Substitutions in a minibinder against an SprT-like domain-containing protein

An arginine, flanked by leucine and glycine, projects from a strand of the target, an SprT-like domain-containing protein from Prevotellaceae. The binder is a 69-residue minibinder. All structures and all gains or losses in binding here are computed rather than measured.

Target: MTAQTLREWFTTFNAQYFGNTLPEPHFVVNHAKRTLGQFSCHKVRRGLLPGRWKTTGYTIKVSEFYHTSDHDRQSVLLHEMIHFYIAYTQTRDTSAHGKVFRQWMQRLNADGWNITITSRNAMLATVPTTDKQQYLLLAIRLSNGKCYLSVVNPAYRHHLEQMIHNHCQADEFHWLRTNDSRYAGWSAVRTLRGKHITQDEWERLMSETVIL

Starting design: ESPDEEEVFLTVEHNGRIVRLRLIIRDEERGRDFFRLVRDDNGDRVLVEVYRDDRGRRRYDFRFFPRDQ

In silico complex, binder last:
């Protein structure tokens, strides 16, 4: 399968299902083992108000690592095209695979495609902010040896520690406290996430902060 | 101009199942490797590592935590 094949399918589906509304994206056919398909775009905010944005840089990637039928690959493409359409038209949806996405999926599956989703409503508790310019850091070494660092909203410390134990496969983690102003630009997170740091940075961090 | 966000939708095969994920990549994460714990469309937890290969191409590694236990 080639990028030209993907382009030909896209052109057909765009006309047939999306009224020729979609501009041609950048197409990639790769051999990614983990990722069957991908849609991505860049969001650029247009002003200061929420919801005022535009999208650019549309890319669709489809993997040929697995030996699958053309029908299966076309179903992957169509799934990504639904995301593309929602992003391009700036349609608000209830979630990534929410009401709008599901309406499109049902319409396409009525034509015999095998587009599937799994739905989940996200629930998130909101907790008040930190008190001072002291920062709570979370340093994590994952089982592959890679090190990560985040600034954490202290109200979420217990919740995140449970997530580490249950869903992280960390070899090692540390809660650290510092007043170093380098962290002033970091967002205080409420979910388990982190930026990569080198082993040298890890070692300096352990020596320069208060380990809790 | 406002800070950019990148929205990435991933379709991933794991143990014969299709797993679908959404990532919002923000300015502070661009140009840096990072990880996130997210939920897939089934509500199962997935840890996603985002990094670049030797040619600067973005790659993803996944760890799946199904709720069948």
């Amino acid at each position: 399968m080639t990028a030209q094949t993907l382009r030909e399918w896209f052109t057909t589906f765009n006309a047939q299902y999306f009224g020729n509304t979609l501009p041609e994206p950048h197409f990639v056919v790769n051999h990614a083992k983990r990722t069957l398909g991908q849609f991505s775009c860049h969001k650029v905010r247009r002003g200061l108000l929420p919801g005022r944005w535009k999208t650019t840089g549309y890319t669709i990637k489809v993997s040929e690592f697995y030996h699958t039928s053309d029908h299966d690959r076309q179903s992957v493409l169509l799934h990504e095209m639904i995301h593309f359409y929602i992003a391009y038209t700036q349609t608000r949806d209830t979630s990534a695979h929410g009401k709008v996405f599901r309406q499109w999926m049902q319409r396409l599956n009525a034509d015999g495609w095998n587009i599937t989703i799994t739905s989940r409503n996200a629930m998130l508790a909101t907790v008040p902010t930190t008190d001072k310019q002291q920062y709570l850091l979370l340093a994590i070494r994952l089982s592959n040896g890679k090190c990560y660092l985040s600034v954490v909203n202290p109200a979420y410390r217990h919740h995140l520690e449970q997530m580490i134990h249950n869903h992280c496969q960390a070899d090692e983690f540390h809660w650290l406290r510092t007043n170093d102003s380098r962290y002033a630009g970091w967002s205080a997170v409420r979910t388990l996430r982190g930026k990569h740091i080198t082993q040298d940075e890890w070692e300096r961090l352990m020596s320069e902060t208060v380990i809790l | 101009e406002s800070p950019d966000e990148e929205e990435v939708f991933l379709t991933v095969e794991h143990n014969g199942r299709i797993v679908r994920l959404r990532l919002i990549i923000r300015d502070e994460e661009r140009g840096r490797d990072f990880f996130r714990l997210v939920r897939d469309d089934n509500g199962d937890r997935v840890l996603v590592e985002v990094y670049r290969d030797d040619r600067g191409r973005r790659r993803y590694d996944f760890r799946f935590f199904p709720r069948d236990q």

Each design substitutes binder residues in the running best, initially the starting design.

Q: In L10S/G43Q, the old leucine rests against target Q38 and the glycine grazes R120. How does predicted affinity compare with the running best?

A: It falls short, with no reliable pose. Serine may give up useful packing, though either substitution could be responsible.

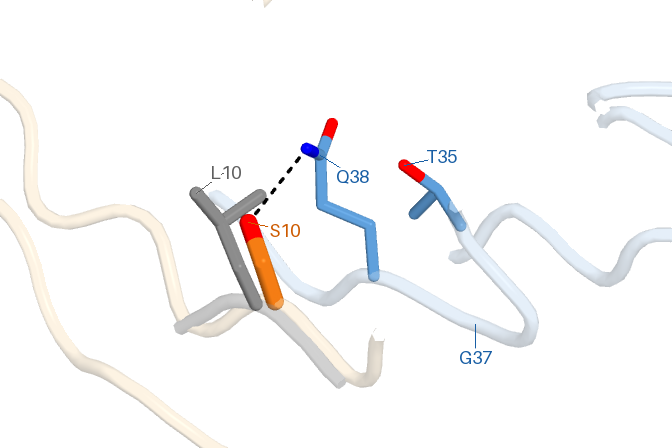
L10S near target T35, G37 and Q38, with the old side chain gray, the new one orange and target residues blue. The close-ups each come from a single predicted structure, whose polar contacts are dashed; the text follows the consensus of the predictions, so the two can differ.

Q: Binder F34 skims target Y148 and G194 through H196, while F62 lies against target R34. Is F34I/F62I predicted to weaken or strengthen the grip?

A: To weaken it. The pose is uncertain, but isoleucine may fill the space of either flat ring poorly.

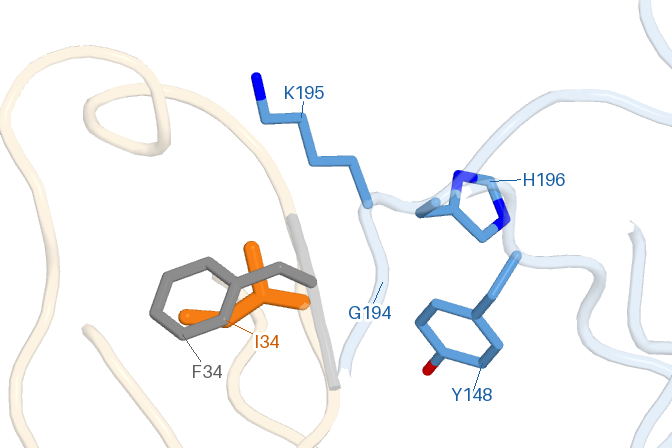
F34I beside target Y148, G194, K195 and H196.

Q: Binder R22 touches target A96 near the like-charged K43, and binder N42 hydrogen-bonds to target T118. Claim: R22W/N42L and the running best bind about equally. True or false?

A: False; the variant is predicted to bind worse. Its placement is unclear, although leucine cannot make asparagine's side-chain hydrogen bond, which may matter.

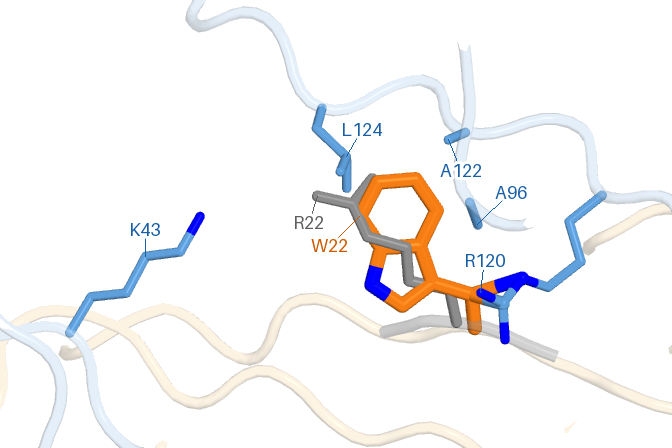
R22W with target K43, A96, R120 and L124.

Q: R22W/F62Y replaces the same arginine and the ring against target R34. Will the target be bound less tightly?

A: Yes, less tightly in the prediction, with no dependable pose. Tryptophan at 22 is a shared suspect in these two designs, but is never tested alone.

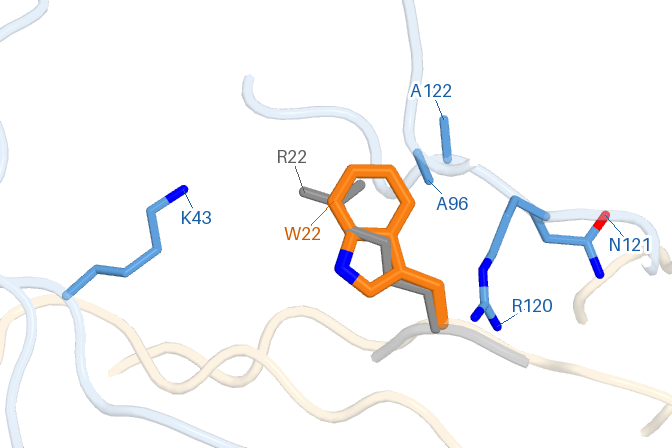
R22W with target K43, A96, R120 and N121.

Q: Binder S2 has no lasting contact, whereas F9 pairs backbones with target F39 and leans on F39 and H83. Does S2R/F9V tend to improve or spoil binding?

A: It seems to do neither in the model, and the running best stays. Neither new residue holds a contact, the pose shifts, and binder E5 through E7 lose contacts with target C41 through K43. This stretch of the binder's first strand may contribute little.

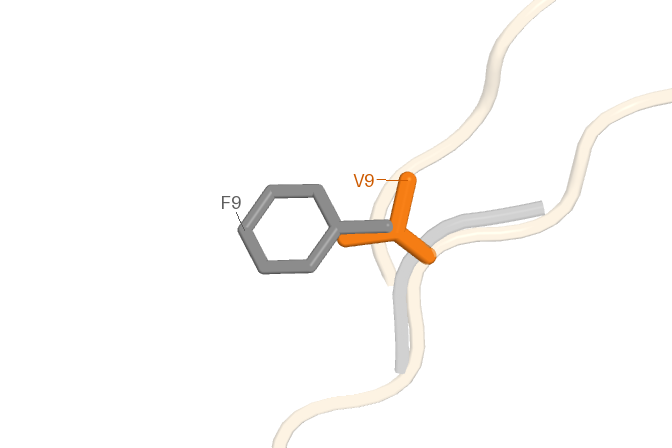
F9V, with the old binder laid onto the new pose and no target residue near enough to draw.

Q: In a binder loop, D41 hydrogen-bonds to target H97, T118 and S119, and its neighbour N42 to T118. Is D41M/N42M expected to keep, gain or lose binding?

A: Likely to lose a great deal. No trustworthy pose emerges. Methionines may both remove polar contacts and disturb a turn suited to aspartate and asparagine.

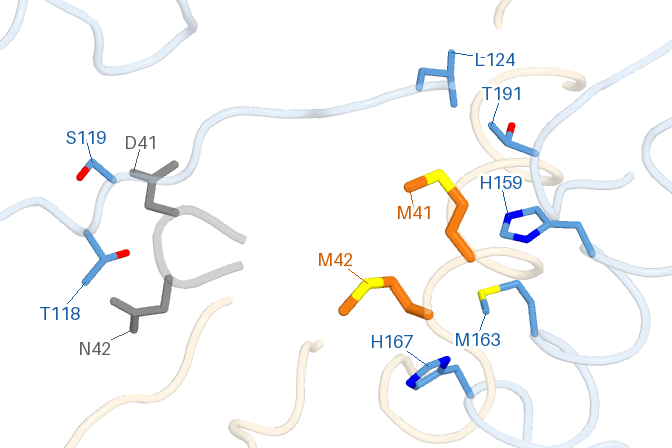
D41M/N42M laid onto the earlier pose, with target residues including T118 and S119.

Q: F9E/E49M replaces the ring against target F39 and H83, and a fourth-strand glutamate that touches target L142 and hydrogen-bonds to N144 and Y148. How does its affinity compare?

A: It is predicted to trail the running best, and its pose is unresolved. Since valine is tolerated at 9, the new charge there or the loss of E49's bonds is a likelier cause than the missing ring.

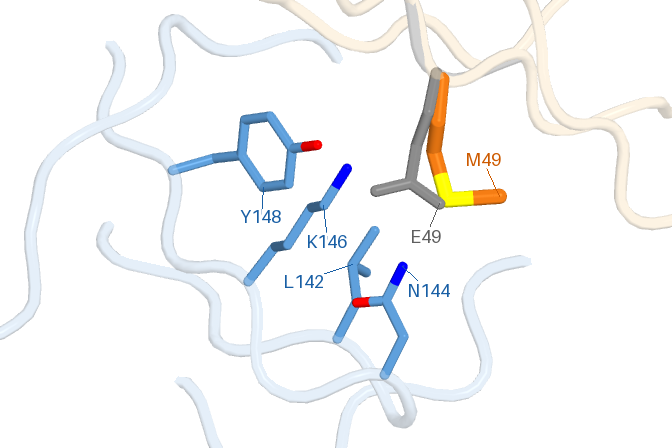
E49M laid onto the earlier pose, beside target L142, N144, K146 and Y148.

Q: Binder S2 has no steady partner; E13 pairs backbones with target R34, touches L36 and hydrogen-bonds to Y66. Does S2L/E13P weaken or strengthen the grip?

A: It weakens the computed grip, leaving no clear pose. Proline lacks an amide hydrogen and probably distorts the first strand.

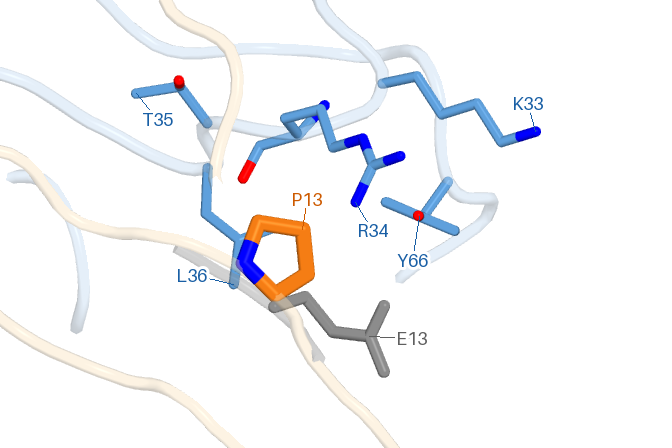
E13P laid onto the earlier pose, near target R34, L36 and Y66.

Q: S2L/R36L replaces that free serine and a third-strand arginine pressed against target R193. Claim: it binds about as well as the running best. True or false?

A: False; it is predicted to bind far better and becomes the running best. Binder L2 makes no stable contact, while L36 lies against target R193. Binder I24 gains a backbone hydrogen bond to R193 and binder R26 now leans on it, though some bonds to target H79 and T118 disappear. Leucine probably keeps the packing while removing repulsion between arginines, but it is not tested alone.

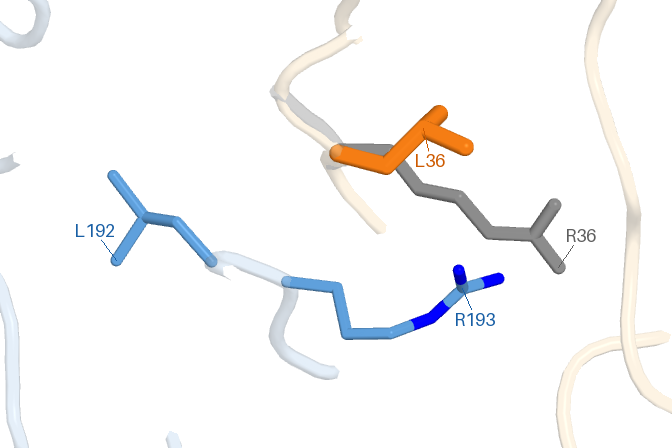
R36L beside target L192 and R193.

Q: Binder R26 lies against target R193 and binder R32 against target K195, both like-charged pairs. Will the target be bound less tightly after R26W/R32Q?

A: No, more tightly by prediction, and both substitutions carry forward. In a shifted pose, W26 covers target S187, V189 and R193, and Q32 still meets K195. Less repulsion and a broader packing surface may both help.

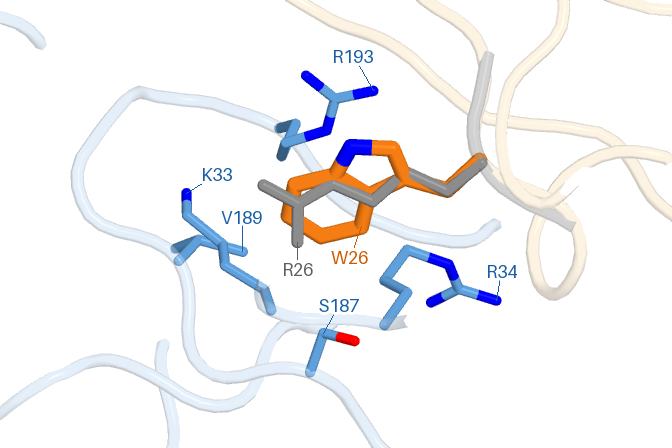
R26W near target S187, V189 and R193, with the old binder laid onto the new pose.

Q: Binder D33 touches target H196 and pairs with its backbone; F34 brushes target Y148 and G194 through H196. Does D33P/F34H tend to improve or spoil binding?

A: It tends to spoil modelled binding. Both positions keep their contacts, so these do not explain the loss. The pose shifts and binder E28 stops packing against target K195, a possible indirect cost.

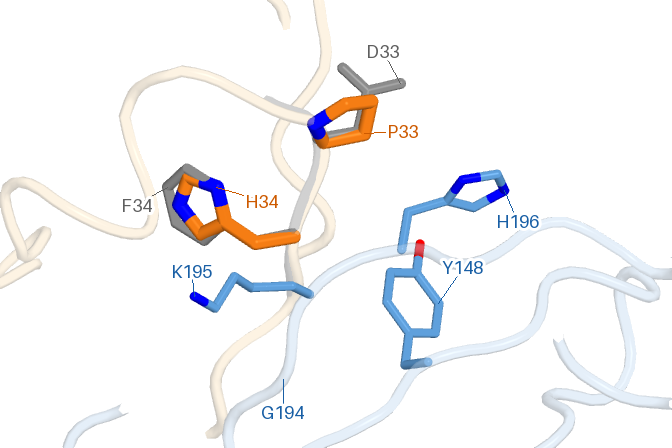
D33P/F34H near target Y148 and G194 through H196, with the old binder laid onto the new pose.

Q: Binder R45 rests on H167 in a target helix, while binder D61 has no regular contact. Is R45A/D61R expected to keep, gain or lose binding?

A: Likely to gain, making this the running best. A45 still touches H167, R61 sits near the like-charged target K146, and binder E28 gains packing against target S187. A small side chain appears sufficient at 45, but the contacts do not clearly explain the gain.

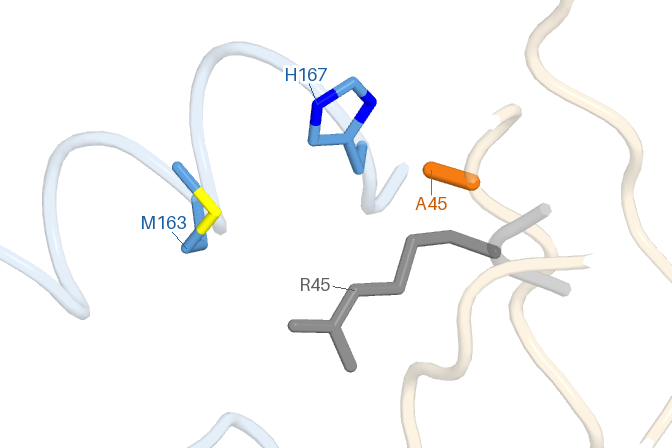
R45A beside target M163 and H167.

Q: Binder D4 hydrogen-bonds to target T35. Binder F35 nestles among target Y148, L192, R193 and G194, pairing backbones with G194. How does D4E/F35R compare with the running best?

A: Its predicted affinity falls far short. The binder adopts a different pose, with E4 against target V44 and R35 lacking any lasting contact. Arginine probably cannot replace an aromatic anchor so close to positive R193, though D4E may contribute.

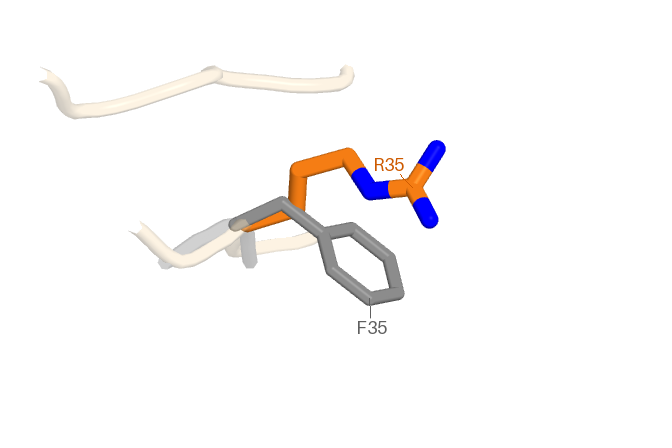
F35R, with the old binder laid onto the new pose and no target residue within drawing range.

Q: Binder I25 grazes target R193, while E28 hydrogen-bonds to target S187, backbone included, and forms a salt bridge with K195. Does I25Y/E28Q weaken or strengthen the grip?

A: It greatly weakens the predicted grip. The pose shifts, Y25 has no steady partner, and Q28 keeps only hydrogen bonding to S187. Neutral glutamine forfeits the salt bridge, a plausible cause.

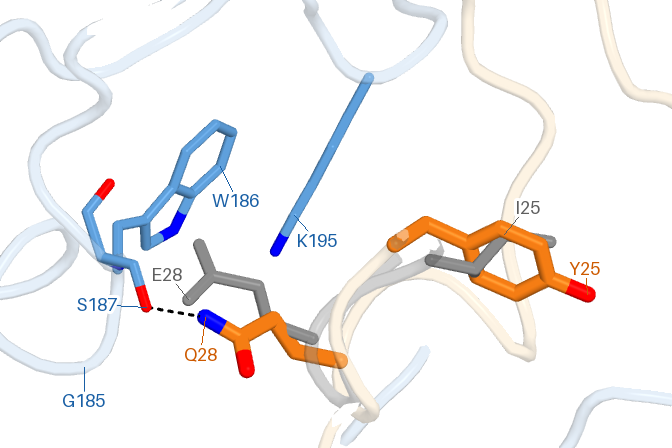
I25Y/E28Q near target W186, S187 and K195, with the old binder laid onto the new pose.

Q: I25L/E28L replaces the same residues beside target R193, S187 and K195. Claim: binding stays about equal. True or false?

A: False; computed binding is far worse. In a shifted pose, L25 still grazes R193 and L28 merely brushes target G185 through S187. Both designs point to a need for E28's carboxylate, although both also change I25.

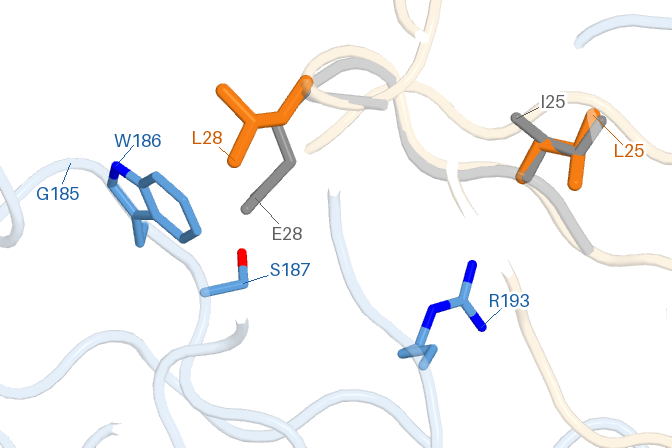
I25L/E28L near target G185 through S187 and R193, with the old binder laid onto the new pose.

Q: Binder E1 now has no stable contact; L37 sits against target M163, H167 and L192, pairing backbones with L192. Will the target be bound less tightly after E1D/L37I?

A: Yes, less tightly in the model. D1 stays free, I37 keeps the same partners, the pose shifts and binder L47 gains contact with target L142. The contacts leave the loss unexplained; isoleucine's branching near the backbone may fit less well.

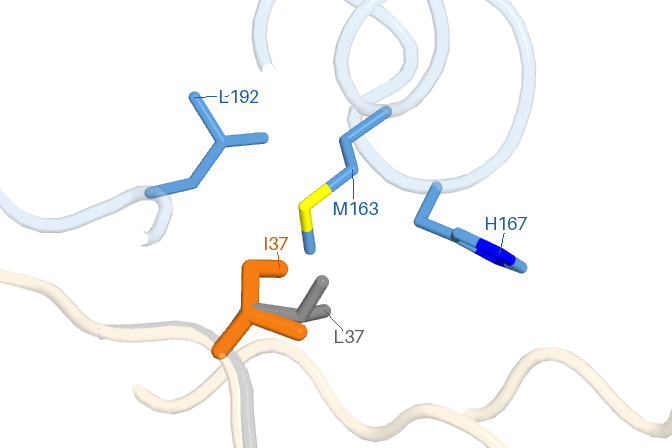
L37I near target M163, H167 and L192, with the old binder laid onto the new pose.

The best design overall carries S2L/R26W/R32Q/R36L/R45A/D61R. It is predicted to bind far better than the start, through a confidently modelled interface.

Final design: ELPDEEEVFLTVEHNGRIVRLRLIIWDEERGQDFFLLVRDDNGDAVLVEVYRDDRGRRRYRFRFFPRDQ

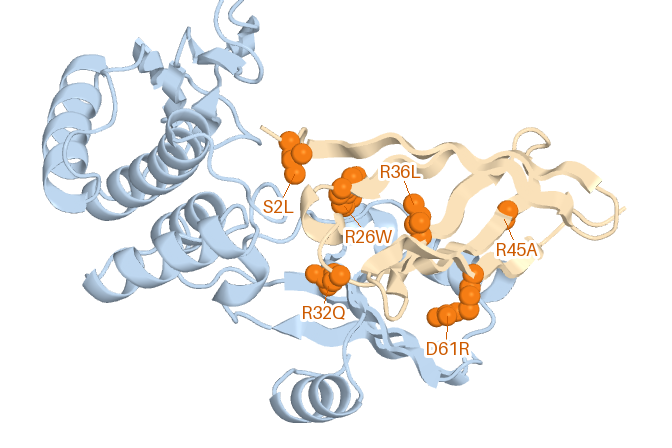
The final complex, with the target pale blue, the binder pale orange and side chains that differ from the start as orange spheres.

The predictions favor a binder whose D33, F35 and L37 pair backbones with the target's L192 to H196 stretch, with an aromatic ring at 35 and leucine at 37. Around target R193 and K195, they favor uncharged packing from binder W26, L36 and Q32, plus salt bridges from E28 and E29. Binder E49 and R63 supply hydrogen bonds near target N144, while a small A45 and nonpolar L47 and F65 cover the target's H167 to Q169 patch.

Because substitutions come in pairs, these individual preferences remain inferences. The predictions argue against positive side chains facing R193 or K195, neutralizing E28, making the binder's 41–42 loop nonpolar, and putting proline in a pairing strand.